# Changing a minibinder against an ArsR/SmtB family transcription factor

The target is an ArsR/SmtB family transcription factor from Sphingomonas aerolata.

Target sequence: MGYLPPMDRERARAALAALGNATRLDMVELIAKAGDAGALPSALADAVGIPRNLLGAHLLVLEKSGIVTAERQGRNRICRIDAPTLSALAEFIEEYSRASDVRQDP

Starting minibinder sequence: HNRYSEEEQQEAFNSLQKDFAEKGEELTSEQVKEMIAKAREVKAEVKDPKLAAQFDELISAMEDFALMNEMEEKAAQ

Modelled complex:
């Protein structure tokens, strides 16, 4: 069990905005299923069912938020989930739930 | 009064999405806002529902990116 540094509010807001789109949620799910092997952008576009040119715009948003990395391997860009970022976001959200439970253990 | 033929509407979409996707890391928040304004101007004349939806998706992505870019620009100052 490792300590995850708290995500600041602005980074959390950016990450939530990135996930708040149906296309990008589908992309994140597909990239996550690909695991360490990663996903090719062309395969993502086909699987999500959107034009390749729109996929690039959505991928840019996911990269900017830190949720997805896209690294060059030869001629390809390989998309992977940044698990620490997602874990930090999950912890950020959970902290709100813990704060609201103060009555449970007076 | 239509300022954009159907061909010009498609060309504007293609140009905007290409510039955004290829230059995104180099675009300032103001440049992205100008691209959003152009996209909305063209989309207002679009009759084809498929192209209109594509414009909406592109605009949504650009708006989210501009917000994130503004946050980074302020943090860097």
């Amino acid at each position: 069990m490792g300590y995850l540094p708290p995500m600041d509010r602005e980074r959390a807001r950016a990450a939530l905005a990135a996930l708040g789109n149906a296309t990008r949620l589908d992309m994140v799910e597909l990239i996550a299923k690909a695991g360490d092997a990663g996903a090719l952008p062309s395969a993502l576009a086909d699987a999500v069912g959107i034009p390749r040119n729109l996929l690039g715009a959505h991928l840019l948003v996911l990269e900017k938020s830190g949720i997805v990395t896209a690294e060059r391997q030869g001629r390809n860009r390989i998309c992977r989930i940044d698990a620490p970022t997602l874990s930090a976001l999950a912890e950020f959200i959970e902290e709100y739930s813990r704060a609201s439970d103060v009555r449970q253990d007076p | 009064h239509n300022r954009y033929s159907e061909e010009e509407q498609q060309e504007a979409f293609n140009s905007l999405q290409k510039d955004f996707a290829e230059k995104g890391e180099e675009l300032t928040s103001e440049q992205v806002k100008e691209m959003i304004a152009k996209a909305r101007e063209v989309k207002a004349e679009v009759k084809d529902p498929k192209l209109a939806a594509q414009f909406d998706e592109l605009i949504s992505a650009m708006e989210d990116f501009a917000l994130m870019n503004e946050m980074e620009e302020k943090a860097a100052q």

All structures and effects of sequence changes described here are computed predictions, not measurements.

## Candidate 1: Q54Y/S60N/F65Y

Here Q54Y/S60N/F65Y raises predicted binding over the starting design. All three changes sit in binder helix 3. S60 only grazes target N21, whereas N60 hydrogen-bonds to target N21 and R24, probably because its amide reaches farther. Y54 keeps the contact with target L54 and adds the loop residue P51, while Y65 adds target V61 to L60 and K64.

Any of the three could supply the gain. Together they are carried into the parent sequence, the best design so far, on which new changes are made.

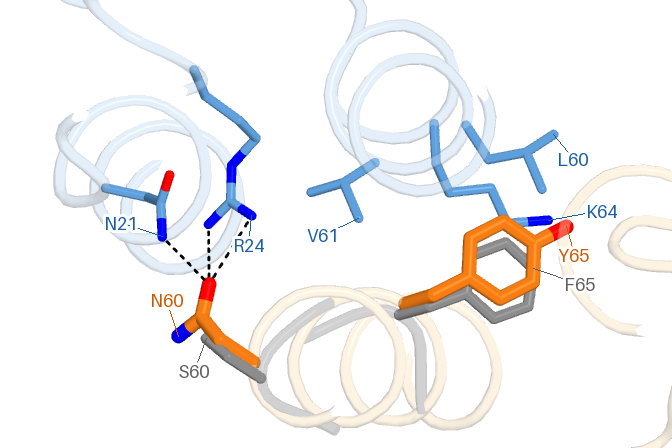
F65Y and S60N with target N21, R24, L60, V61 and K64, showing old side chains in gray, new ones in orange and target residues in blue. Only one of the repeated predictions is pictured each time, with dashes for its possible hydrogen bonds; the text counts only contacts that most of the models share.

## Candidate 2: L58M/L67W

L58M/L67W is predicted to bind less well than the parent sequence. In helix 3, W67 covers target R13, A14 and A17, where leucine only brushes R13. However, M58 nearly loses leucine's contact with target L54, and binder E57 and A61 stop resting against target H58. These central losses may outweigh the added surface, and neither change is kept.

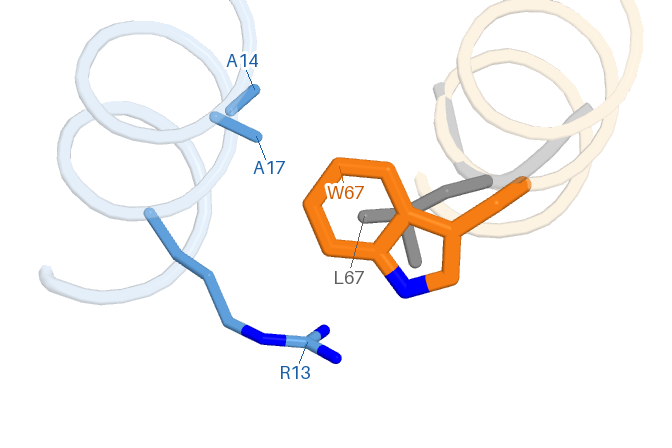
L67W beside target R13, A14 and A17.

## Candidate 3: E57D/L58Y/L67V

With E57D/L58Y/L67V, the binder's hold is expected to loosen greatly. D57 retains glutamate's hydrogen bonds to target T23 and H58, Y58 touches target A57 as well as L54, and V67 loses the faint contact with target R13. These contacts do not explain so large a drop. The parent sequence stays.

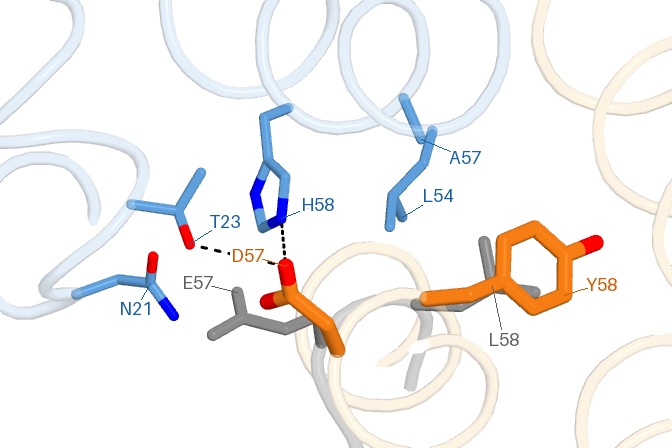
E57D and L58Y with target T23, L54, A57 and H58.

## Candidate 4: A21K/Y54F

For A21K/Y54F, the predicted effect on binding is strongly unfavorable. A21, in helix 1, sits against target N53 and G56, while lysine only skims these and L60, suggesting a site suited to a compact side chain. F54 keeps tyrosine's contacts with target P51 and L54. Elsewhere, binder Q17 loses its hydrogen bond to the backbone of target L54, and binder A61 leaves target H58. Both changes are dropped.

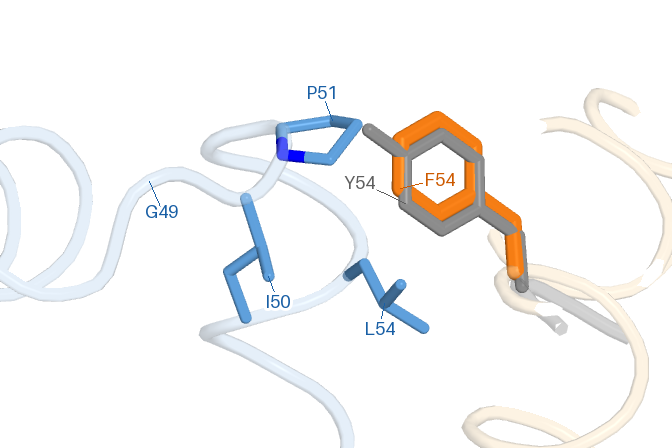
Y54F beside target G49, I50, P51 and L54.

## Candidate 5: Y54F/L58V/Y65R

The Y54F/L58V/Y65R variant is modelled as a far worse binder than the parent sequence. It has no reliable placement on the target, so its new contacts are unknown. In the parent sequence, Y54 and L58 both meet target L54, and Y65 lies on target L60, V61 and K64. Shortening L58 may weaken the packing, and R65 would bring a positive charge toward target K64. None of these changes is kept.

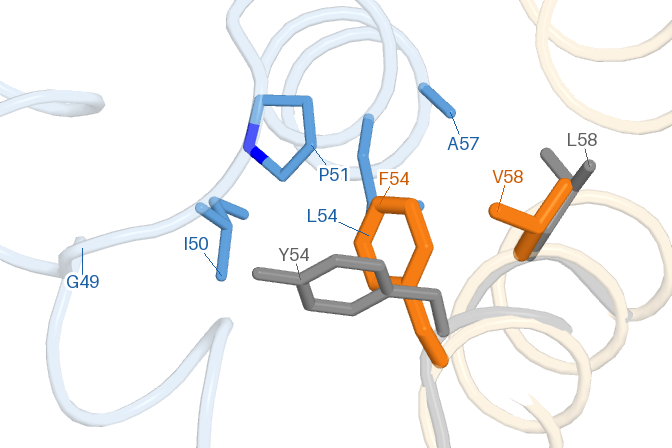
Y54F and L58V laid onto the parent sequence's pose, with target P51, L54 and A57.

## Candidate 6: A21L/E57F

Here A21L/E57F sharply lowers predicted binding, and no dependable complex emerges. Phenylalanine cannot replace the hydrogen bonds from binder E57 to target T23 and H58, and leucine may be too large for alanine's place against target N53 and G56. Either could be responsible, and both are discarded.

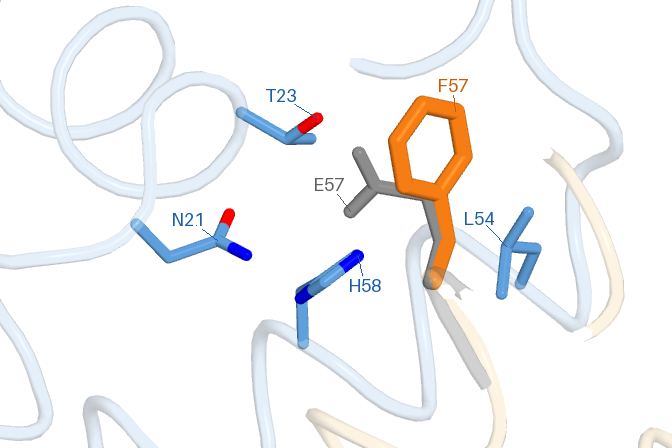
E57F laid onto the parent sequence's pose, with target N21, T23, L54 and H58.

## Candidate 7: Q17D/E57Q

Q17D/E57Q is predicted to bind less well than the parent sequence. D17, in helix 1, preserves the hydrogen bond to the backbone of target L54. Q57 still hydrogen-bonds to target T23 and H58, but neither it nor binder A61 packs against H58, and binder M68 leaves target V61. Keeping the same hydrogen-bond partners does not seem to guarantee the same fit. The parent sequence stays.

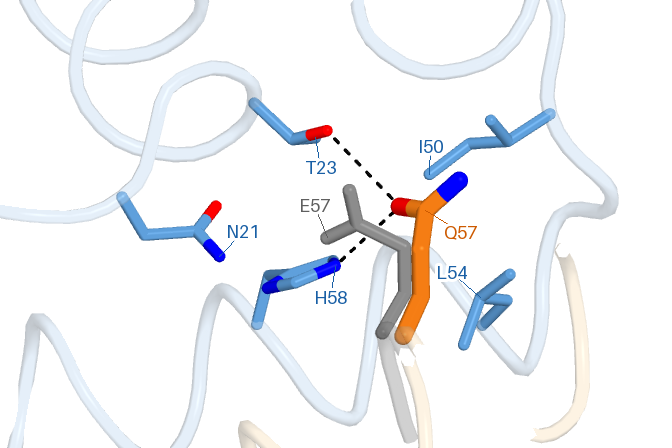
E57Q with target N21, T23, L54 and H58.

## Candidate 8: Y54Q/D64L/E72R

With Y54Q/D64L/E72R, the binder's hold is expected to loosen. Returning to Q54 gives up target L54 and leaves only a glancing contact with P51. Farther along helix 3, L64 trades aspartate's salt bridge with target R24 for nonpolar contact with target A17 and A18. R72 replaces a salt bridge to target K64 with two positive charges close together. Losing both ion pairs and the ring is a plausible cost, and the changes are dropped.

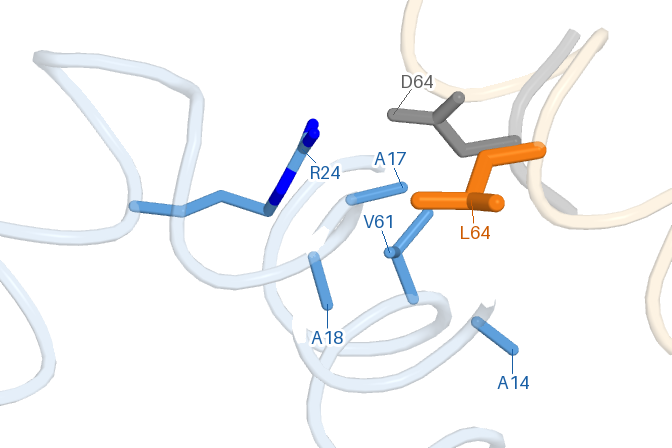
D64L among target A17, A18, R24 and V61.

## Candidate 9: Y65Q/M71V

For Y65Q/M71V, the computed verdict on binding is strongly unfavorable. Q65 still meets target L60 and K64 but misses V61. V71, late in helix 3, keeps target E10 but lacks methionine's contact with A14. Binder E57 and A61 also lose their packing against target H58. Poorer coverage of the target's nonpolar surface probably contributes, and neither change is kept.

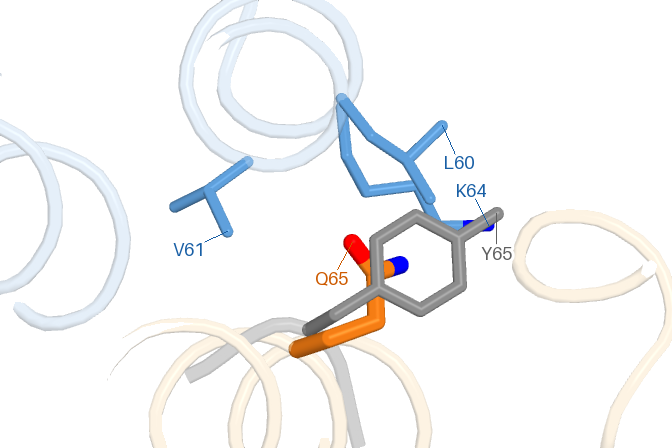
Y65Q beside target L60, V61 and K64.

## Candidate 10: Q17M/D64Y

The Q17M/D64Y variant is modelled as a much weaker binder than the parent sequence. Y64 gives up the salt bridge to target R24, spreads over target A14, A17, A18, V61 and S65, and hydrogen-bonds to the A14 backbone. M17 touches target N53 and L54 but loses glutamine's hydrogen bond. Binder L58, A61 and M68 lose contact with target L54, H58 and V61, respectively, so the bulky ring may gain contacts at its neighbors' expense. Both changes are discarded.

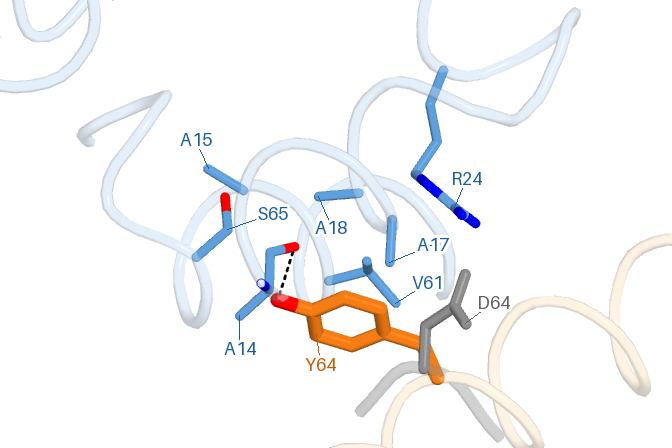
D64Y among target A14, A17, A18, R24, V61 and S65.

## Candidate 11: A21G/N60R

Here A21G/N60R lowers predicted binding. Without alanine's methyl group, G21 loses target N53 and G56 and only grazes L60. R60 makes neither of asparagine's hydrogen bonds to target N21 and R24, and its positive charge may be unwelcome near R24. Each change removes interactions, and a new contact between binder M71 and target R13 apparently cannot compensate. The parent sequence stays.

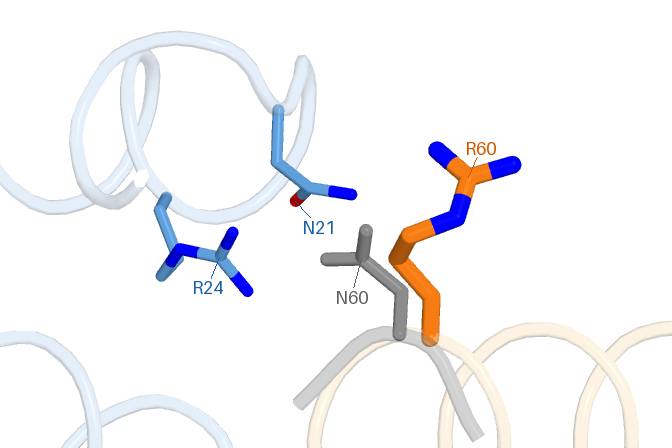
N60R beside target N21 and R24.

## Candidate 12: E57S/Y65D

Predicted binding for E57S/Y65D falls far below that of the parent sequence. The short S57 still hydrogen-bonds to target H58 but not to T23. D65 forms a salt bridge with target K64 while abandoning L60 and V61. Binder M68 also loses target K64 and S65, and binder M71 loses target E10. The new ion pair seems a poor exchange for all this, and neither change is kept.

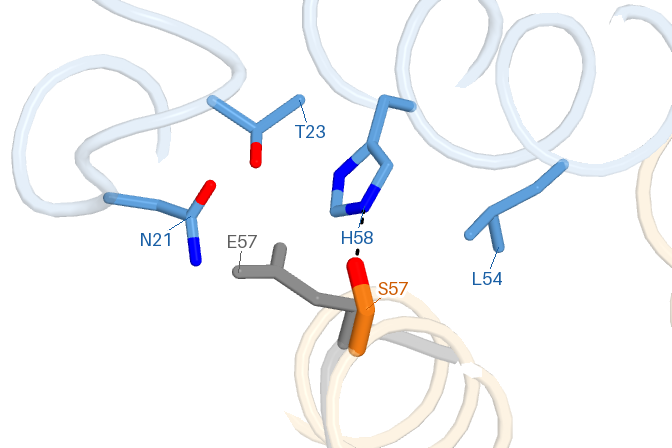
E57S with target N21, T23, L54 and H58.

## Candidate 13: E57K/A61K/Y65A

With E57K/A61K/Y65A, the binder's hold is expected to loosen greatly. No trustworthy bound arrangement is found, so only the old contacts offer clues. K57 reverses the charge facing target T23 and H58, K61 puts a long chain where alanine fits against target A57 and H58, and A65 removes the ring covering target L60 and V61. All three could hurt, and all are dropped.

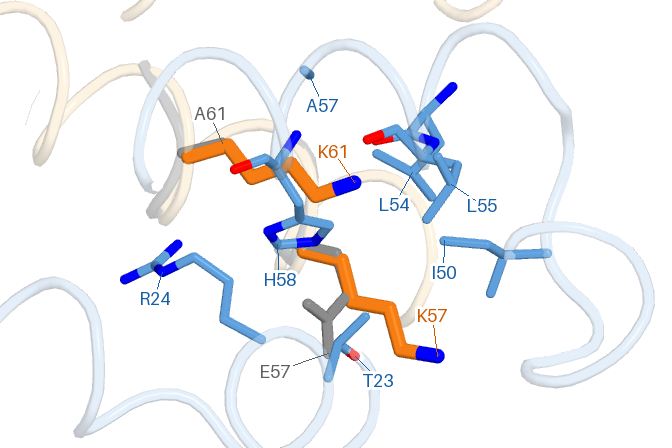
A61K and E57K laid onto the parent sequence's pose, with target T23, R24, L54, A57 and H58.

## Candidate 14: N60H/L67Y

For N60H/L67Y, the predicted effect on binding is strongly unfavorable. Y67 improves on leucine's faint contact, hydrogen-bonding to target R13 and lying against R13 and A14. H60, however, makes no lasting contact where asparagine bonds to target N21 and R24. Binder Q17 also loses its hydrogen bond, and packing around target H58 thins. The central losses probably dominate, and the parent sequence stays.

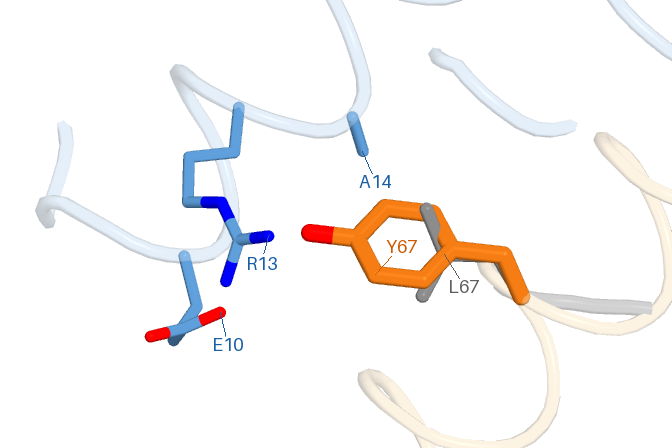
L67Y beside target E10, R13 and A14.

## Candidate 15: Q17R/Y65W

The Q17R/Y65W variant is modelled as a far worse binder than the parent sequence. W65 meets target L60, V61 and K64, as tyrosine does. R17 keeps target N53 but loses the bond to the L54 backbone, and binder E57 no longer packs against target H58. Added bulk or charge may matter, but these modest differences leave the size of the drop unexplained. Both changes are discarded.

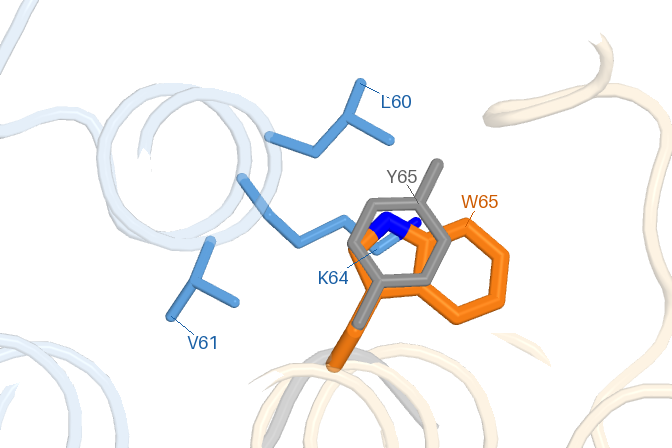
Y65W beside target L60, V61 and K64.

## Candidate 16: D64T/N69Q

Here D64T/N69Q raises predicted binding. T64 replaces the salt bridge to target R24 with a hydrogen bond, keeps target V61 and adds target A17. Threonine's hydroxyl and methyl groups seem suited to this mixed surface, whereas leucine and tyrosine both give up R24. Also in helix 3, Q69 keeps asparagine's hydrogen bond to target K64 and now lies against that side chain too. Binder Y65 loses target V61, evidently a tolerable cost. Both changes enter the parent sequence, though their separate contributions are unknown.

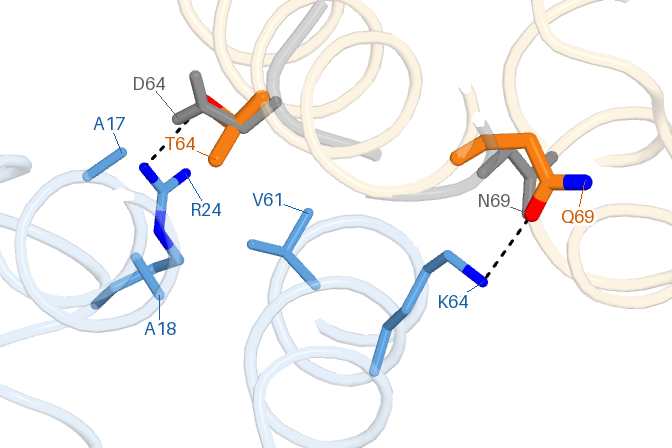
D64T and N69Q with target A17, R24, V61 and K64.

## Candidate 17: A61R/Y65K

A61R/Y65K is predicted to bind far less well than the updated parent sequence, and its position on the target is uncertain. Arginine probably crowds the spot where A61 meets target A57 and H58. K65 replaces the ring resting on target L60 and K64 with a charge that could repel K64. Neither change is kept.

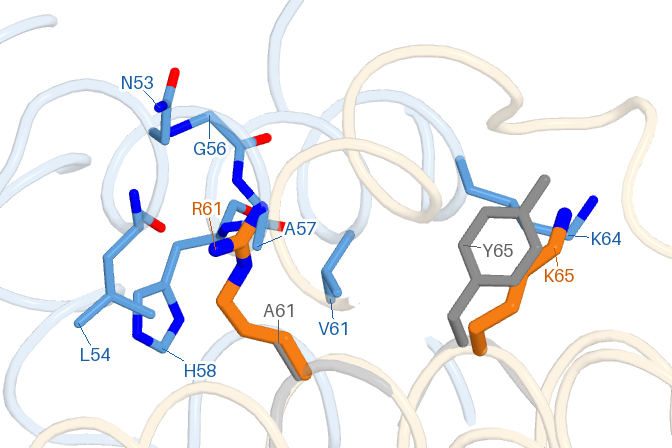
A61R and Y65K laid onto the parent sequence's pose, with target A57, H58, V61 and K64.

## Candidate 18: Q17A/L67F

With Q17A/L67F, the binder's hold is expected to tighten. Binder A17 keeps the contact with target N53 but loses glutamine's bond to the L54 backbone, so that bond appears dispensable. F67 keeps leucine's contact with target R13 and extends to target A17. The ring may supply the gain, but it is not tested alone, and the other rings tried here, each with a different companion change, belong to weaker candidates. Both changes are carried forward.

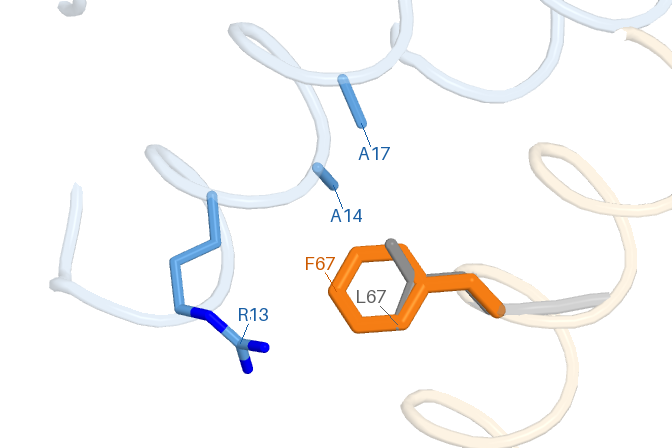
L67F beside target R13, A14 and A17.

## The resulting design and the target's preferences

Candidate 18 is the best design overall. It carries Q17A/Q54Y/S60N/D64T/F65Y/L67F/N69Q and is predicted to bind far better than the starting design, with a confidently modelled interface.

Final sequence: HNRYSEEEQQEAFNSLAKDFAEKGEELTSEQVKEMIAKAREVKAEVKDPKLAAYFDELINAMETYAFMQEMEEKAAQ

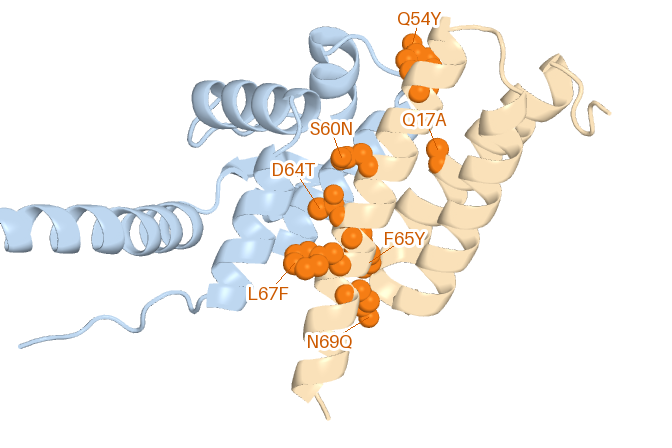
The final complex, with the target in pale blue, the binder in pale orange and side chains that differ from the start as orange spheres.

The predictions favor an interface carried mainly by binder helix 3, although every candidate combines changes, so each positional preference is an inference. At its polar center, they favor E57 hydrogen-bonding to target N21, T23 and H58, N60 to target N21 and R24, and T64 to target R24. Around these, they favor aromatic rings: Y54 on target P51 and L54, Y65 on target L60 and K64, and F67 on target R13 and A17. Binder M68 covers target A14 and V61, while Q69 and E72 offer target K64 an amide and a negative charge.

Helix 1 adds nonpolar support, with F13 on target L54 and F20 on target A57 and L60. Alanine suffices at binder position 17 and is favored at 21 and 61, as is leucine at 58.

The predictions disfavor long side chains at binder positions 21 and 61, replacements for E57, N60 or Y65, and positive charges near target R24 or K64. They also disfavor extra contacts gained at the expense of the fit around target L54 and H58.